# Designing a minibinder against a Liberibacter DUF4065 protein

The target is a DUF4065 domain-containing protein from Liberibacter.

Target sequence: MTDKTRKTYPVDLIARYFLSLATSNDHEEDYEPLSHLKLQKLCYYAFGVASSLREENSPPLFEEPIEAWFHGPVVPELYETFKKYKNCNIPEEESATEEQARQIDWIDRKILDDVFYTYGQFTAWKLREMTHSEDPWKDSYNNNTYMSATIYPEKIRNFFIKTISEDYIESYHEYEQENDKKINNSI

Starting binder: MTEEELRKILAEFTKEFIEATKDLEFEEIRTEIAEFLFDLDYMAVSGISNDDVKLSEEDKKALRKVIELLDEVFDELFDEYEKALNQ

All structures and binding effects described here are inferred by computation, not observed in experiments.

## T31S + F38L

The binder's T31 hydrogen-bonds to target T123, and its F38 nestles among target H36, L37, Q40, W69, H71, V74 and Y79. What happens if both shrink?

Predicted binding is reduced, so the starting design remains the parent, the best design so far. S31 bonds to the target's W125 backbone instead, while L38 keeps only W69, H71 and Y79. Leucine probably underfills the pocket.

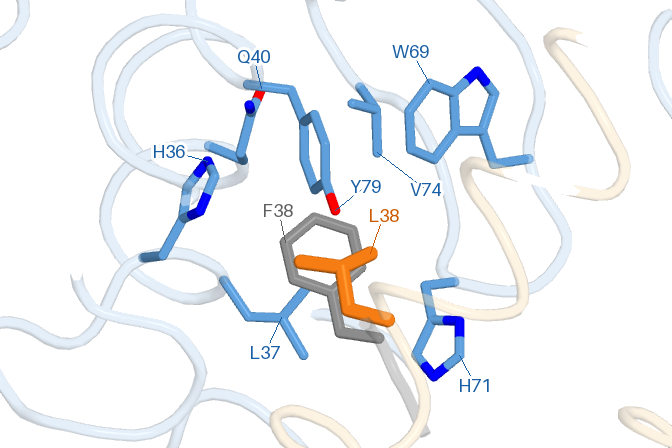
F38L beside target H36, L37, Q40, W69, H71, V74 and Y79, with the old side chain gray, the new one orange and target residues blue. Throughout, dashed lines are the polar contacts of just the one model drawn; the text goes by what most predictions agree on, which may be fewer bonds.

## T31N + D41V

Binder D41 lies against target W69, F70 and H71, hydrogen-bonding to H71 and the backbones of F70 and H71. Can valine replace it while asparagine takes over from T31 beside target T123?

The pair is predicted to be very harmful and is dropped. No reliable complex emerges, but valine's side chain cannot form hydrogen bonds, a plausible cause.

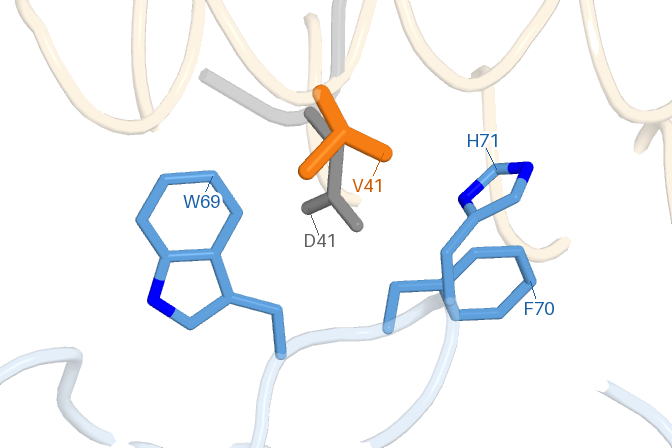
D41V beside target W69, F70 and H71.

## E35Q + K61A + E68R

Binder E35 bonds to target S35 and touches L37 and N87; binder K61 and E68 rest on target Y146 and F70, respectively. How much do these charges matter?

Predicted binding is essentially unchanged, and the parent stays. Q35 preserves glutamate's contacts, suggesting that its charge is dispensable. Neither A61 nor R68 contacts the target consistently.

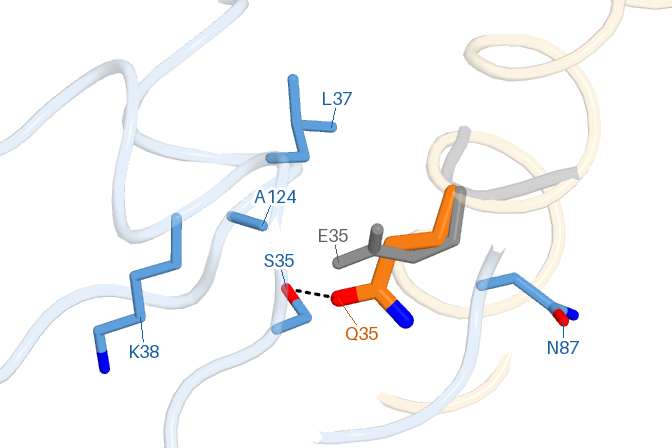
E35Q beside target S35, L37, K38, N87 and A124.

## T31S + K60R + D71N

Binder T31 bonds to target T123, K60 leans on target Y146, and D71 touches target F70 while forming a salt bridge with R128. What do three conservative substitutions accomplish?

Predicted binding is improved, and this becomes the parent. S31 bonds to T123 and the backbones of A124 and W125, R60 stays on Y146, and N71 hydrogen-bonds to R128. Serine's extra bonds may help, although all three substitutions arrived together.

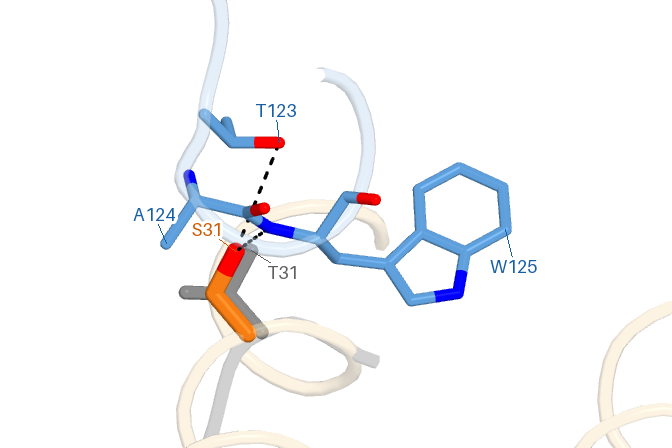
T31S beside target T123, A124 and W125.

## E27D + A34G + E68M

Binder E27 contacts target T123 and W125, A34 bonds through its backbone to target H71, and E68 touches target F70. How does the interface take these replacements?

Predicted binding is greatly reduced, and they are discarded. D27 has no consistent partner, G34 and M68 merely graze the target, and binder S31 loses two bonds. Glycine may loosen the helix that aligns these contacts.

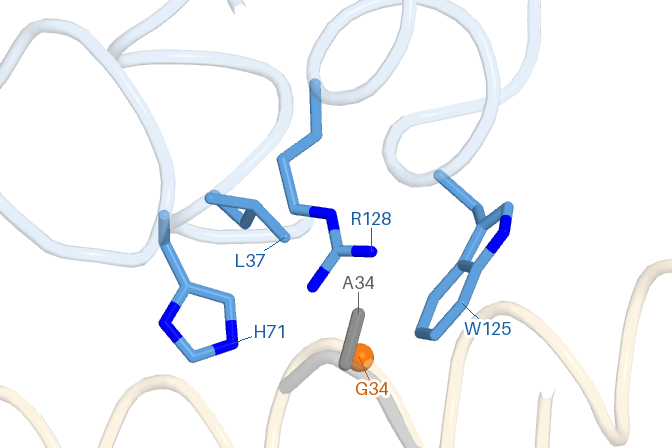
A34G beside target L37, H71, W125 and R128.

## D41E + R64F + D75V

Binder D41 bonds to target F70 and H71, R64 bonds to target Y141, and D75 sits near the like-charged target E129. What follows from a longer acid and two hydrophobic replacements?

The combination is predicted to be harmless, but brings no clear gain and is not kept. E41 preserves the hydrogen bonds, F64 meets target F70, N144, T145 and Y146, and V75 touches target W125. Losses elsewhere, including binder Y42's bond to target K83, may offset the added packing.

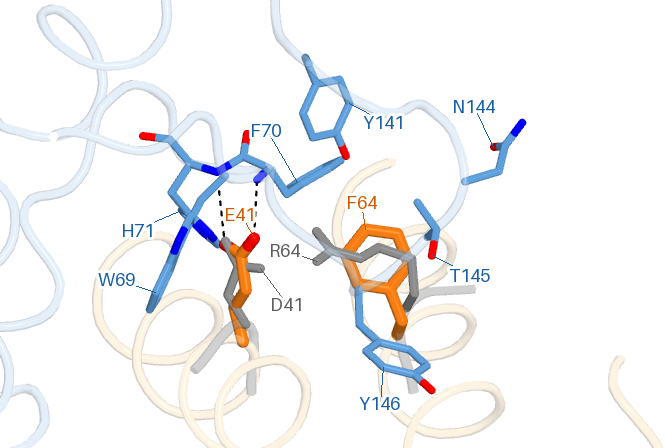
D41E and R64F beside target W69, F70, H71, Y141, N144, T145 and Y146.

## F38Y + D39E + E68D

Binder F38 fills its pocket, D39 bonds to target Y79 and touches K86, and E68 rests on target F70. Is there room for a hydroxyl on the ring while the acids swap lengths?

Predicted binding is sharply reduced, leaving the parent in place. With no trustworthy model of the complex, crowding by tyrosine's hydroxyl is only a guess.

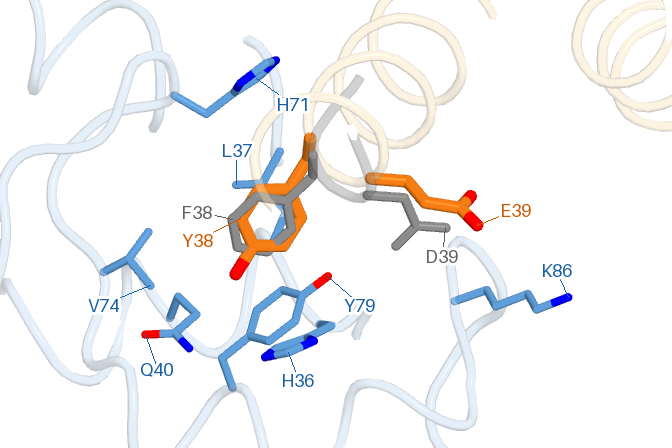
F38Y and D39E beside target H36, L37, Q40, H71, V74, Y79 and K86.

## E28V + E35A + R64T

Binder E28 lies near target E32, another acid. Binder E35 contacts target S35, L37 and N87, and R64 bonds to target Y141. What if all three become smaller and uncharged?

This step is predicted to be very harmful and is set aside. V28 finds no stable partner, A35 retains only N87, and T64 just brushes T145 and Y146. The shorter side chains probably lack the necessary reach.

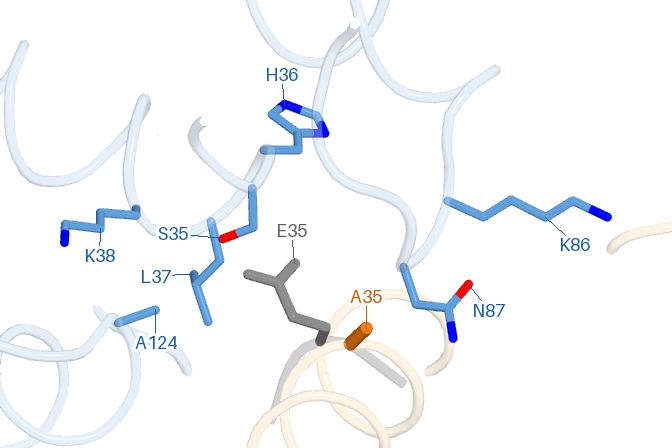
E35A beside target S35, H36, L37, K38, K86, N87 and A124.

## E27D + L37G + D41E

Binder E27 contacts target T123 and W125, the binder's own L37 skims target H71, and D41 bonds to target F70 and H71. What comes of shortening two side chains and lengthening the third?

Predicted binding is improved, making this the new parent. D27 still touches T123 and W125, G37 remains marginal, and E41 keeps the hydrogen bonds. Binder R64 gains contact with target Y146, but the contacts offer no clear explanation.

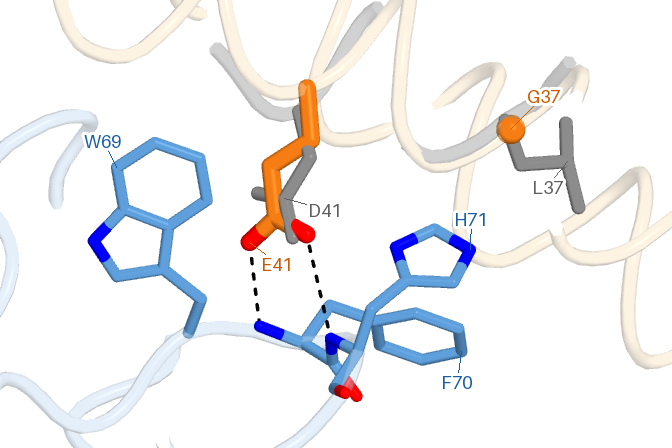
D41E and L37G beside target W69, F70 and H71.

## S31T + N50D + R60K

Binder S31 bonds to target T123, A124 and W125, loop residue N50 grazes target K86, and R60 rests on target Y146. How do two reversions and an added acid fare?

They are predicted to be harmful and are rejected. D50 forms a salt bridge with K86, but T31 makes only faint contact and K60 slips off Y146. This suggests that serine, arginine or both contributed to the earlier gain.

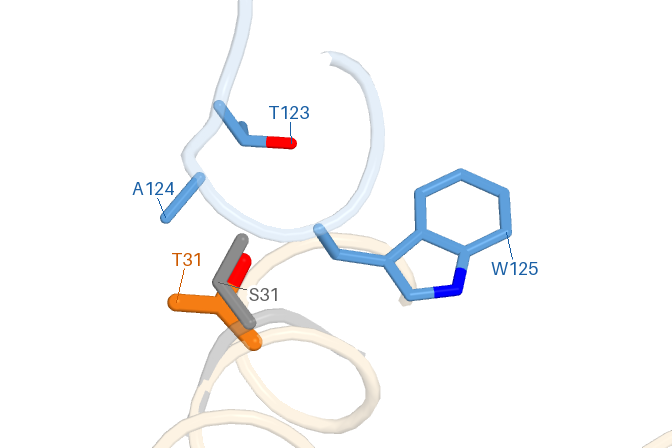
S31T beside target T123, A124 and W125.

## R30Q + D39E

Binder R30 lies against target W125, while D39 only brushes target Y79 and K86. Does substituting both make a difference?

Predicted binding is reduced, so the parent stands. Q30 still touches W125 and E39 reaches K86, but binder D27 loses W125. Glutamine cannot offer the ring arginine's cation–π attraction, which may matter.

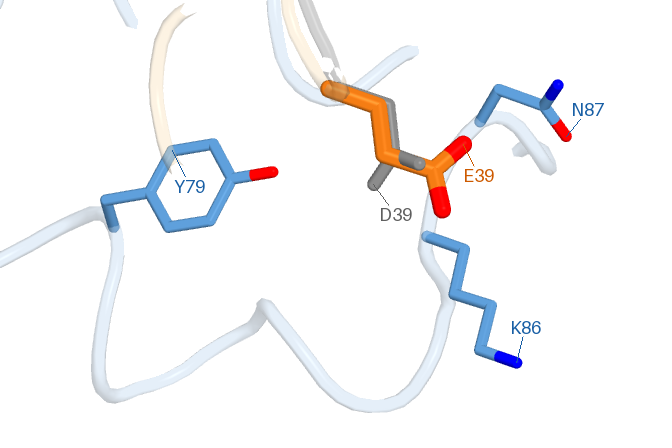
D39E beside target Y79, K86 and N87.

## F38L + E68M

Binder F38 occupies the pocket lined by target W69, H71 and Y79, and E68 touches target F70. How does leucine perform alongside methionine?

Predicted binding is greatly reduced, and neither is retained. L38 contacts only target L37, W69 and Y79, and M68 leaves F70. Binder A34 and E41 each lose a bond to H71, suggesting that the phenylalanine ring helps position its neighbors.

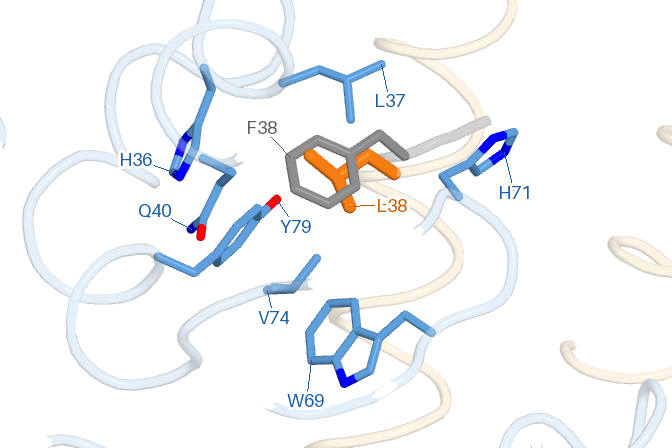
F38L beside target H36, L37, Q40, W69, H71, V74 and Y79.

## G37S + R60Q

Binder G37 scarcely meets target H71, and R60 leans on target Y146. What do two neutral polar side chains bring?

Predicted binding is about the same, and the parent is kept. S37 adds a hydrogen bond to H71, and Q60 stays on Y146. Position 60 therefore seems not to require a charge.

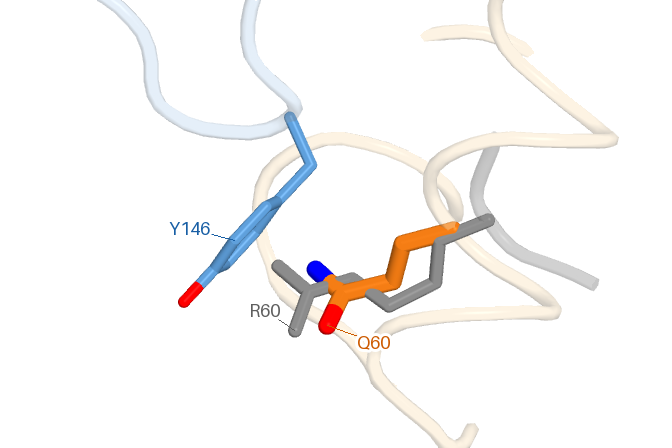
R60Q beside target Y146.

## D27H + E41A + R64A

Binder D27 touches target T123 and W125, E41 bonds to target F70 and H71, and R64 now bonds to the target backbone at T145 and Y146. Can histidine and two alanines stand in?

The step is predicted to be very harmful and is abandoned. The binder's placement becomes uncertain. Like valine earlier, alanine at 41 removes the acid's hydrogen bonds, although the other substitutions may share responsibility.

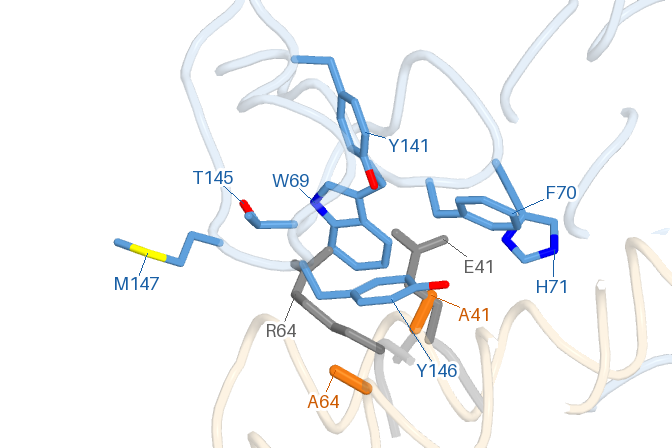
E41A and R64A beside target W69, F70, H71, Y141, T145, Y146 and M147.

## R64F + I67V

Binder R64 contacts target T145 and Y146, and I67 sits against target F70. What happens with a ring at 64 and a smaller neighbor?

Predicted binding is improved, and both enter the parent. F64 spans target F70, N144, T145 and Y146, V67 keeps F70, and binder E68 gains a bond to the target's N144 backbone. Aromatic packing probably helps, but an earlier step containing F64 gave no gain, so context seems to matter.

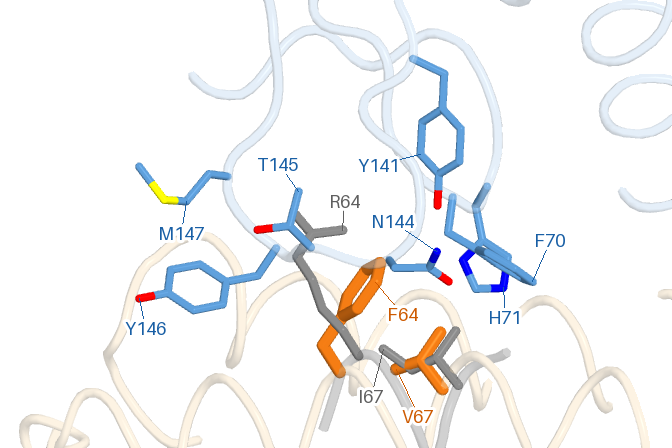
R64F and I67V beside target F70, H71, Y141, N144, T145, Y146 and M147.

## E35N + F38L + D39N

Binder E35 contacts target S35, L37 and N87, F38 fills its pocket, and D39 touches target K86. What do two amides flanking a leucine achieve?

Predicted binding is reduced, and the parent is retained. N35 bonds to the target backbone at H36, L37 and N87, and N39 bonds to target Y79. However, L38 loses target Q40, H71 and V74, again suggesting an underfilled pocket.

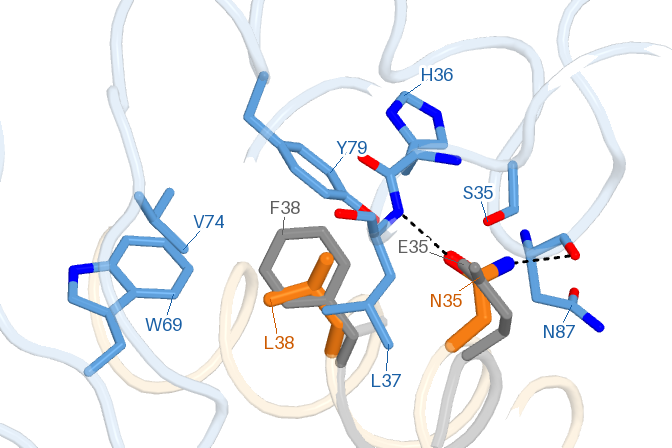
F38L and E35N beside target S35, H36, L37, W69, V74, Y79 and N87.

## What the target wants from a binder

The best design carries E27D + T31S + L37G + D41E + K60R + R64F + I67V + D71N. Its interface is confidently modelled, and its predicted binding is greatly improved over the start.

Final binder: MTEEELRKILAEFTKEFIEATKDLEFDEIRSEIAEFGFDLEYMAVSGISNDDVKLSEEDRKALFKVVELLNEVFDELFDEYEKALNQ

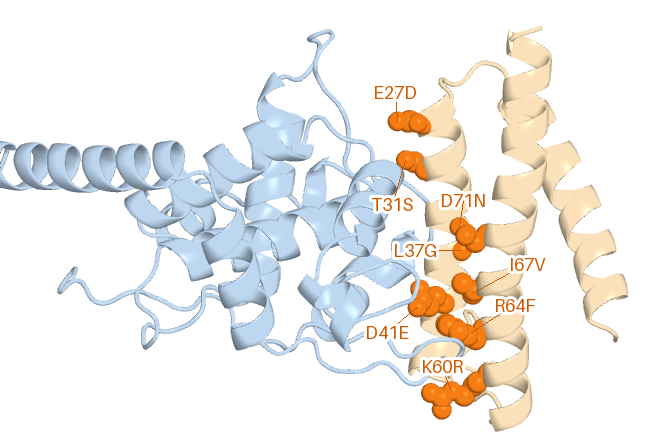
The final complex, with the target pale blue, the binder pale orange and side chains that differ from the start as orange spheres.

The predictions favor a core on the binder's second helix: phenylalanine at 38 in the pocket around target W69, H71 and Y79, and an acid at 41 bonding to target F70 and H71. Nearby, they favor serine at 31 and arginine at 30 against target T123 to W125, and glutamate or glutamine at 35 reaching target S35. Binder Y42, never varied, adds contacts with target W69, Y79, E80 and K83.

On the third helix, they favor phenylalanine at 64 and valine at 67 against target F70, arginine or glutamine at 60 on target Y146, and asparagine at 71 beside target R128.

They argue against leucine or tyrosine at 38, nonpolar residues at 41, glycine at 34, and small side chains at 35 or 64. Because every step combined substitutions, these preferences are inferences, strongest where a pattern recurs, as at 38 and 41.